# Shaping a minibinder against a short-chain dehydrogenase/reductase

The target is an SDR family NAD(P)-dependent oxidoreductase from an unclassified Mesorhizobium, and the sequence used here may be one domain of it. The site is an exposed β-strand with helices on either side.

Target sequence: MERDLDGQRVVVVGASSGIGHAVAWEVAARGAEVVIMSRSMEKLQRASEGMPGHVRLHAADMRDAVGVANALADYDTIDHLVLTAVADELARAKPLADQTEEDVERSCDKMRGYFTVVQAAAHRL

The 67-residue starting binder: GEEAVEAIISAISENSDKRHVILAFDGDDPEQRRQARESFRARFKGLAEKVTFVFFNDGGVDQEAAQ

Co-folded model of the target and the binder:
């Protein structure tokens, strides 16, 4: 496998399972320094098992601007920021008729979280 | 690998010489997808040419840059 990402820093939010985990694994295999973030250190530790190269773990809630800023404080630059905080993204979308008020609120909260992370990381991009 | 993973990795590889943001969304509502793009562009104008949106659904992956 060519290491075409050697020397690059990739931050993956939502990396403890699903798409985020697979992305983190693949960029690590290509030589990137990978920083994985999710709310649970225990899940991050399990997700990092077997990952190649240098993997850094930070437990943070992406809705918590201070927590995200603290997690990113050691990284002067970020080459790629990947936000994948949706689980089971390849499952069928929920039919529109089945969406509840709780589903709408959860979707809005995830979008706010993405923008919180981008805001905290912006000067490093 | 899944198609969503491949789309994200391709976006990273194609932009490996510049800083880049990839936002992955569960794409179940076209209006919500449009609103996400518009909100991001309005809030983060300096990042407009550095972002790729990836929307997932059971019909495939829809990948777009913010514009």
């Amino acid at each position: 496998m060519e290491r075409d990402l050697d020397g690059q820093r990739v931050v993956v939010v939502g990396a403890s399972s699903g798409i985020g985990h697979a992305v983190a694994w693949e960029v690590a295999a290509r030589g990137a320094e990978v920083v994985i973030m999710s709310r649970s250190m225990e899940k991050l530790q399990r997700a990092s098992e077997g990952m190649p190269g240098h993997v850094r773990l930070h437990a943070a809630d992406m809705r918590d601007a201070v927590g995200v800023a603290n997690a990113l404080a050691d990284y002067d630059t970020i080459d790629h920021l990947v936000l994948t905080a949706v689980a089971d993204e390849l499952a069928r979308a929920k039919p529109l008729a089945d969406q509840t008020e709780e589903d709408v609120e959860r979707s809005c909260d995830k979008m706010r979280g993405y923008f919180t992370v981008v805001q905290a990381a912006a000067h490093r991009l | 690998g899944e198609e969503a993973v491949e789309a994200i990795i391709s976006a990273i590889s194609e932009n490996s010489d510049k800083r880049h943001v990839i936002l992955a969304f569960d794409g179940d509502d076209p209006e919500q997808r449009r609103q996400a793009r518009e909100s991001f562009r309005a809030r983060f104008k300096g990042l407009a040419e550095k972002v790729t949106f990836v929307f997932f659904n059971d019909g495939g992956v829809d990948q777009e840059a913010a514009q």

All structures and outcomes here reflect a model's predictions, and none comes from an experiment.

The binder's strand 1 pairs with the target's strand around L81 and L83. Binder helix 1 lies against target I19 and V23 on one side, while helix 2 and the following loop face target F115 and V118 on the other. Each trial makes changes to the binder and is compared with the working design, the best so far, which is replaced only when a trial ranks higher.

## Helix 2, strand 1 and their neighbours

What does Q32Y+S39V do to the starting design? The pair is predicted to be neutral. Both positions lie in helix 2, where Q32 grazes target Q99 and the tyrosine merely grazes target M111 instead. V39 rests on target F115 as the serine does, so the extra hydrophobic surface finds no substantial new partner.

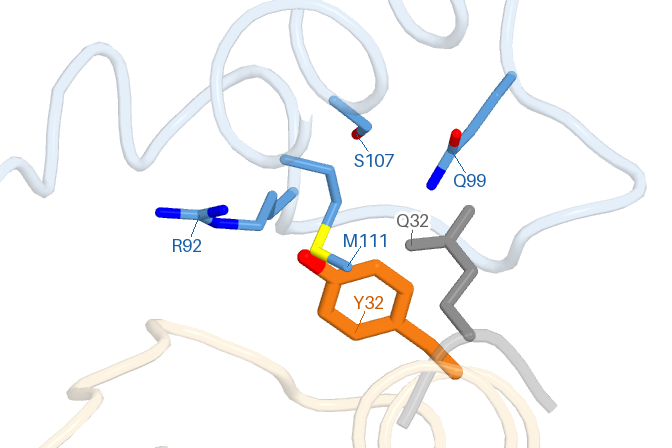
Q32Y with target R92, Q99, S107 and M111; close-ups show the old side chain in gray, the new one in orange and target residues in blue. Dashes in these pictures mark polar contacts in a single prediction; the text goes by what most predictions agree on, which may be fewer bonds.

How does the binder fare with V5G+F25H? Predicted affinity falls. In helix 1, V5 packs against target I19 and A22, whereas glycine only brushes I19 and V23 and generally favors helices less. In strand 1, F25 lies on target Y114, but the more polar histidine contacts M111 instead. Either loss of hydrophobic packing could be responsible.

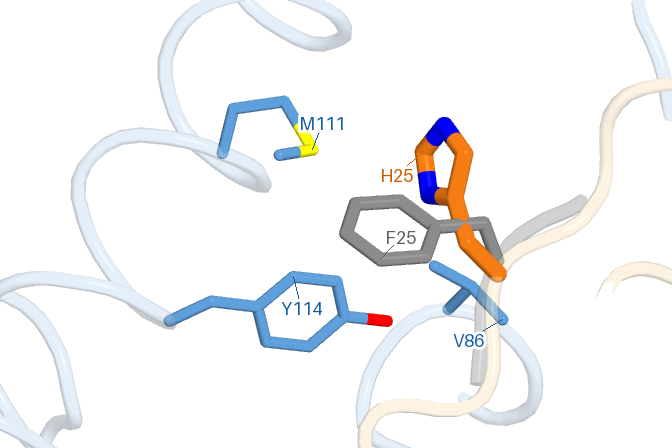
F25H with target V86, M111 and Y114.

Where does V21T+L47A rank? It ranks lower. V21 in strand 1 and L47 in the loop after helix 2 both pack on target L125. Threonine keeps only the contact with target L81, and alanine has no lasting contact at all. Removing nonpolar cover from this leucine patch plausibly accounts for the drop.

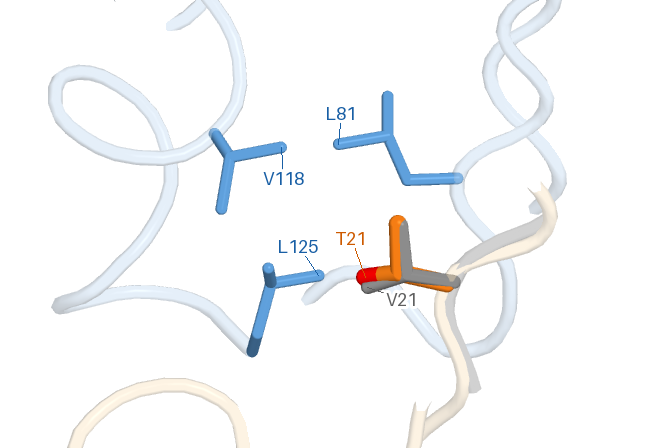
V21T with target L81, V118 and L125.

## Helix 1 and the loop after helix 2

What follows from E2D+F44Y? It is predicted to destabilize the complex. Binder position 2 makes no steady contact in either form. In the loop, Y44 keeps the phenylalanine's packing on target F115, V118 and Q119 and adds a hydrogen bond to the F115 backbone, while binder V21 loses target L125. The new bond may not repay the cost of placing a hydroxyl in a largely nonpolar spot.

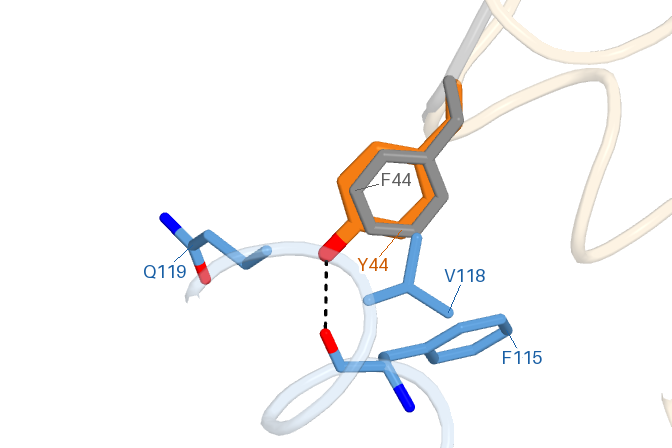
F44Y with target F115, V118 and Q119.

And with I9D+F44M? Predicted affinity falls sharply. I9 in helix 1 packs on target V23 and E26. Aspartate gives up V23 and forms a salt bridge with target R30, but also sets its negative charge beside E26. M44 touches the same residues as F44 without a flat, rigid ring, and binder V21 and F25 lose target L125 and Y114, respectively. Charge repulsion and looser packing may both contribute.

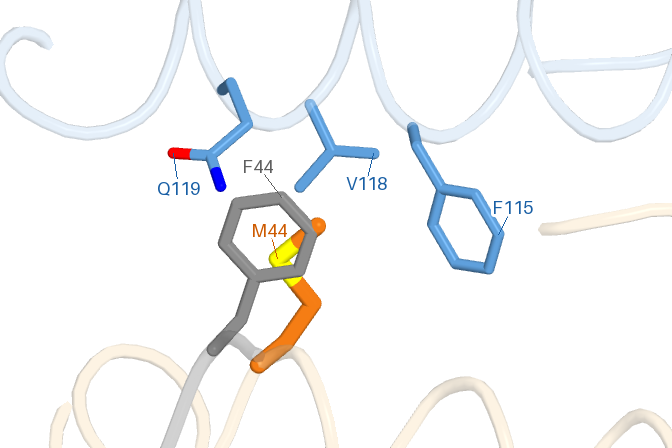
F44M with target F115, V118 and Q119.

What is the effect of E2I+I12F? The pair is predicted to be deleterious. Binder position 2 still has no stable partner. In helix 1, I12 packs on target L5 and H80, and phenylalanine extends that reach to V10, V27 and V82, while binder I9 shifts from target V23 toward R30. The bulky ring may nudge the helix out of place, so touching more residues need not mean a better fit.

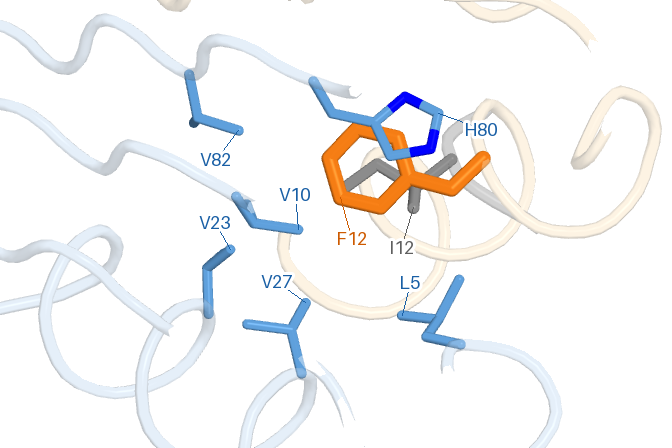
I12F with target L5, V10, V23, V27, H80 and V82.

How does I9N+S16W compare? It ranks about the same. N9 loses target V23 but hydrogen-bonds to E26, without the like-charge pairing seen with aspartate. Loop residue 16 bonds to target Q8 through its backbone, which tryptophan can do as readily as serine.

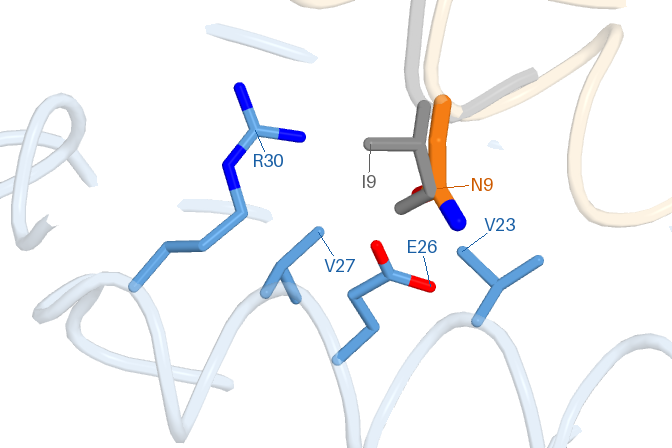
I9N with target V23, E26, V27 and R30.

## Around the paired strands and out to strand 3

What happens with S13R+H20S? Predicted affinity rises, and this becomes the working design. In helix 1, S13 hydrogen-bonds to target R30. The longer arginine reaches target E2 and D4 to form salt bridges, although it also lies near the positive R30. In strand 1, S20 preserves the backbone pairing with target D79 and L81 and adds a hydrogen bond to H80. Binder R19 also gains a bond to the target R124 backbone. Both changes offer sensible polar matches, and the credit cannot be divided between them.

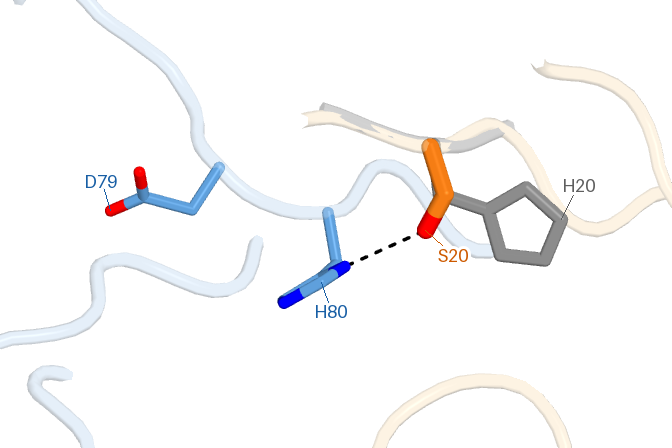
H20S with target D79 and H80.

Does G60A+E64M alter the prediction? Predicted affinity holds steady. Both positions sit in strand 3 and lack steady target contacts before and after. Contacts shift elsewhere, including a new salt bridge from binder D26 to target K110, with no net benefit.

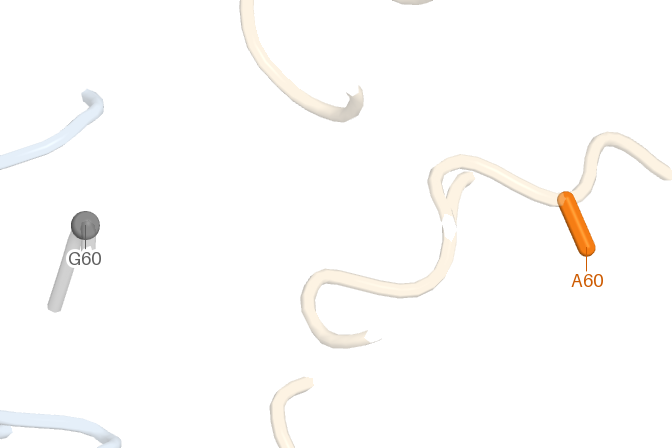
G60A, with the old binder laid onto the new pose and no target residue near enough to draw.

What about I22V+A65I? The result is predicted to be neutral. In strand 1, valine retains the backbone bonds to target L81 and L83 and the packing on V82. Like isoleucine, it is β-branched and well suited to a strand. Position 65, in strand 3, stays clear of the target.

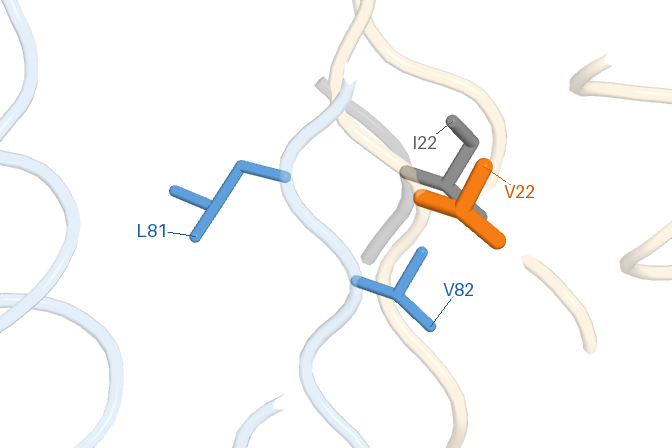
I22V with target L81 and V82.

How does the complex respond to I9G+D62P? Its predicted stability is essentially unchanged. Glycine gives up the packing on target V23 and E26, binder R13 loses its salt bridge to target D4, and position 62 in strand 3 remains out of contact. Together with the asparagine result, this suggests that a hydrophobic side chain at position 9 is dispensable.

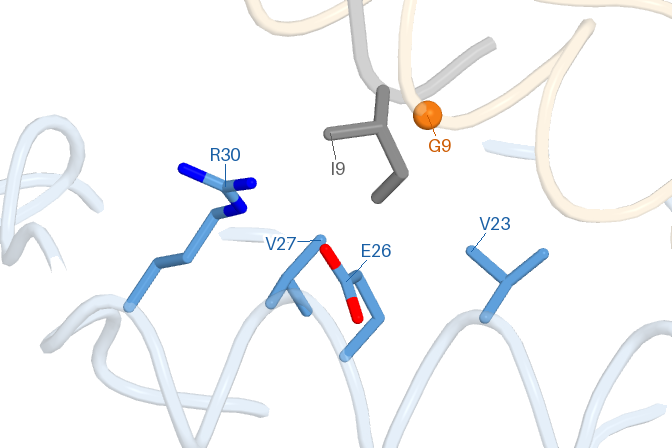
I9G with target V23, E26, V27 and R30.

Where does I8A+L23M land? It ranks level with the working design. Alanine in helix 1 barely reaches target V23, on which I8 packs, while methionine in strand 1 takes over the leucine's contacts with target L83 and Y114. Binder V21 loses target L125 here too, so that loss alone does not always bring a lower rank.

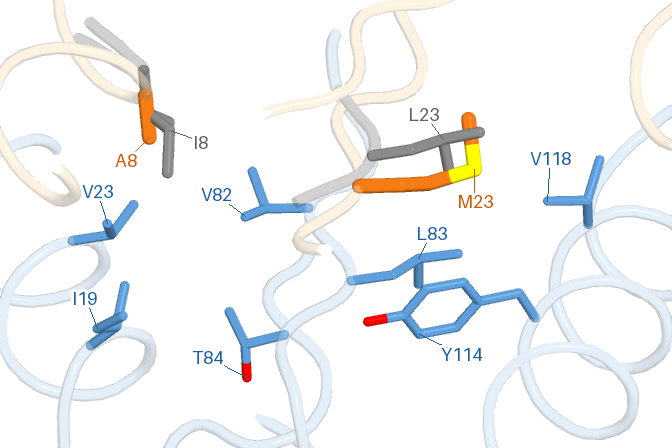
L23M and I8A with target I19, V23, V82, L83, T84, Y114 and V118.

What comes of D26Y+G60N? Predicted affinity hardly moves. At the end of strand 1, D26 touches target A87, whereas tyrosine lies against E89 and L90, apparently an even trade. N60 makes no lasting contact from strand 3.

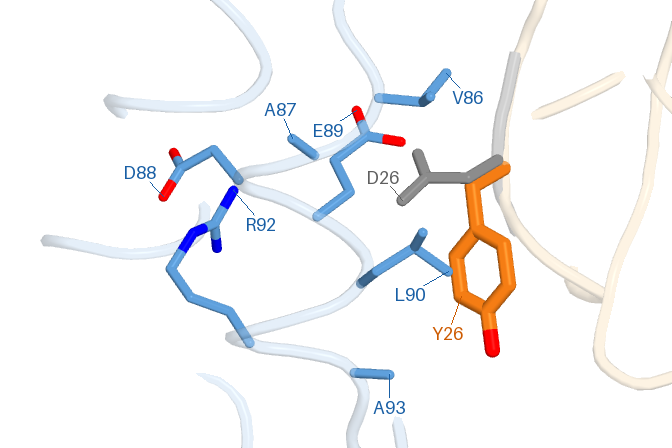
D26Y with target V86, A87, D88, E89, L90, R92 and A93.

How is D62E+A65S judged? It is predicted to be neutral. Neither strand 3 position engages the target with its old or new side chain, which fits the lack of effect.

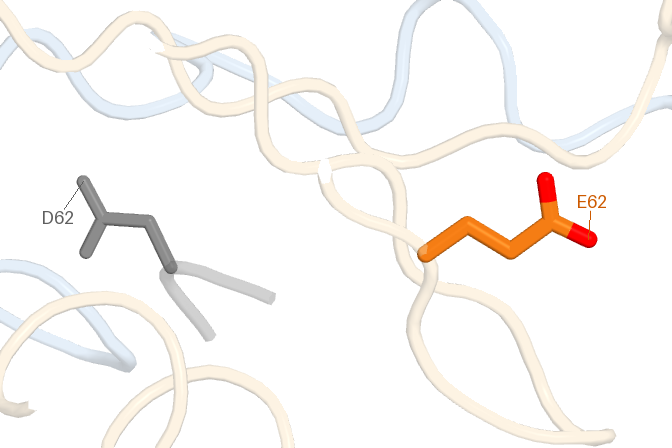
D62E, with the old binder superposed on the new pose and no target residue close enough to show.

## Helix 2 and the outlying positions

What does F40K+F44L do? It is predicted to destabilize the complex strongly. F40 in helix 2 packs on target F115 and V118, but lysine keeps no steady contact. L44 holds F115 and V118 while losing Q119. Removing both rings and placing a charge near a hydrophobic surface could explain the size of the loss.

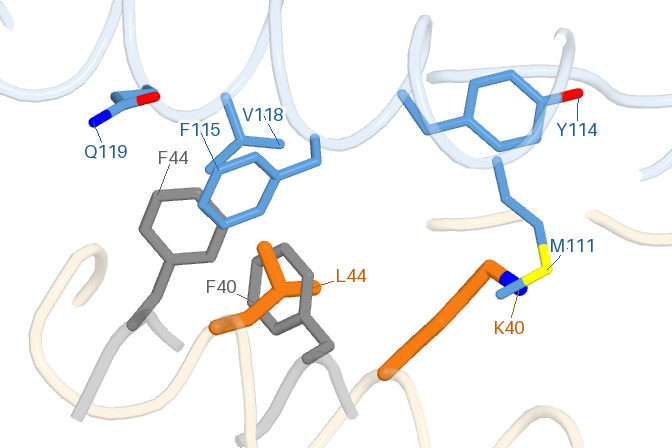
F44L and F40K with target M111, Y114, F115, V118 and Q119.

Does D29N+A65S make a difference? The ranking stays about the same. In the loop after strand 1, D29 has no steady partner and asparagine only skims target L96. S65 again stays off the interface.

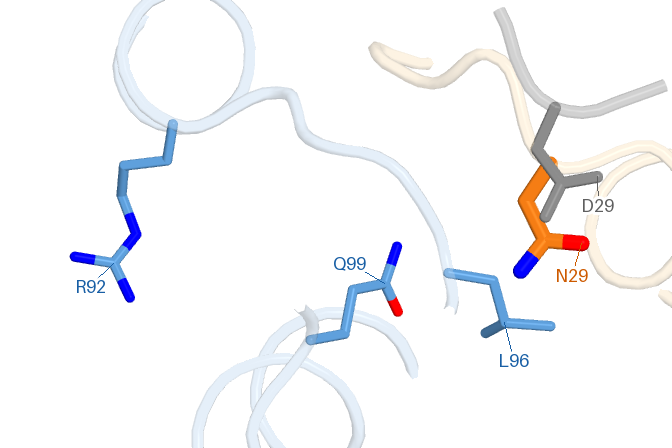
D29N with target R92, L96 and Q99.

And G60R+D62A? This pair is also predicted to be neutral. It makes strand 3 more positive, but neither position has a steady target contact before or after, so the altered charge seems to matter little.

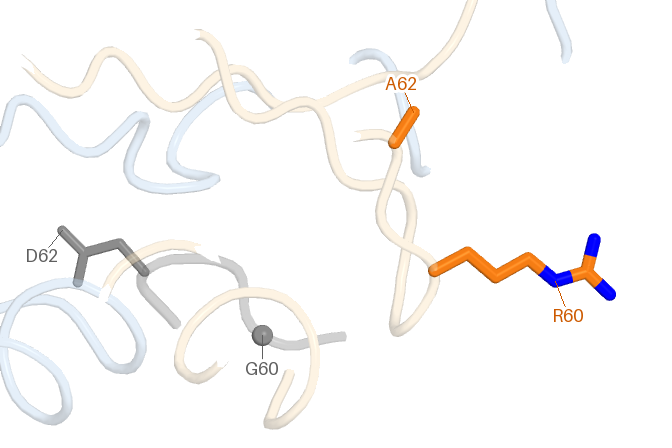
D62A and G60R, with the old binder overlaid on the new pose and no target residue within drawing range.

What is the outcome of F40T+Q67M? It is predicted to be beneficial and becomes the working design. Threonine only grazes target F115, giving up the ring's packing on F115 and V118, while binder S39 regains its contact with F115. Residue 67, at the chain's end, has no steady contact in either form. The contacts do not readily explain the gain, and neither change is tested alone. Still, the ring at position 40 is evidently dispensable in this design, which retains F44.

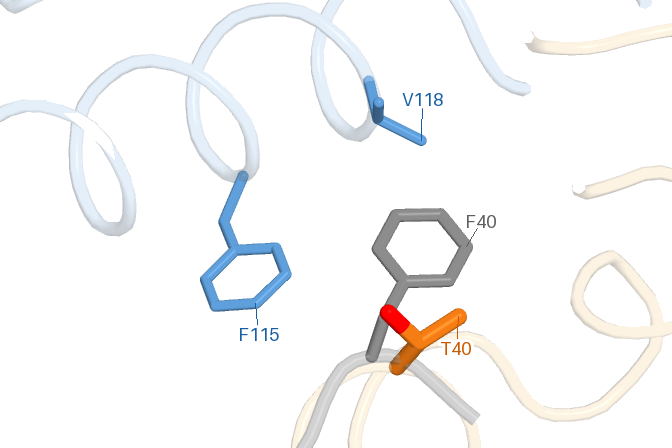
F40T with target F115 and V118.

## What this target wants

The best design overall carries S13R+H20S+F40T+Q67M. It ranks far higher than the start, and its interface is predicted with confidence.

Final sequence: GEEAVEAIISAIRENSDKRSVILAFDGDDPEQRRQARESTRARFKGLAEKVTFVFFNDGGVDQEAAM

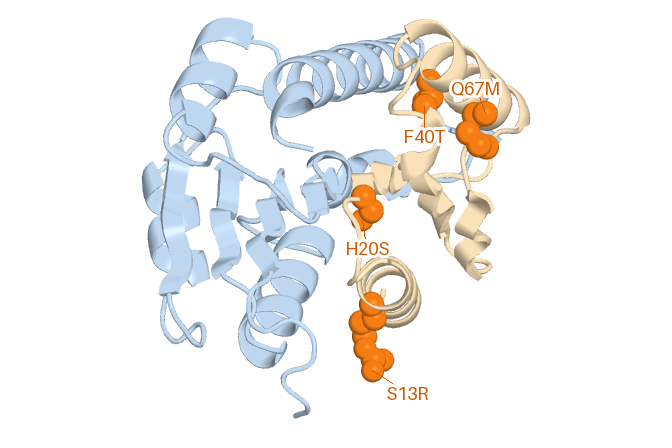
The whole final complex, with the target in pale blue, the binder in pale orange and side chains that differ from the start as orange spheres.

The predictions favor a binder whose residues 20, 22 and 24 pair through their backbones with target D79, L81 and L83, with nonpolar side chains along that strand. These include V21 against target L81 and L125, isoleucine or valine at 22, leucine or methionine at 23, and F25 near target Y114.

On the flanks, they favor V5 against target I19, I12 against target L5 and H80, and F44 against target F115, V118 and Q119. Every trial replacing F44 ranks lower, although each includes a second change. Among polar residues, the favored combination is R13 near the target's acidic N-terminus with S20 beside target H80. Position 40 can be small and uncharged, and the tested strand 3 positions tolerate varied side chains.

With the caution that all changes come in pairs, the predictions argue against an acid at position 9 beside target E26, a bulky ring at 12, lysine at 40 combined with leucine at 44, and stripping nonpolar side chains from positions 5 and 25 or 21 and 47.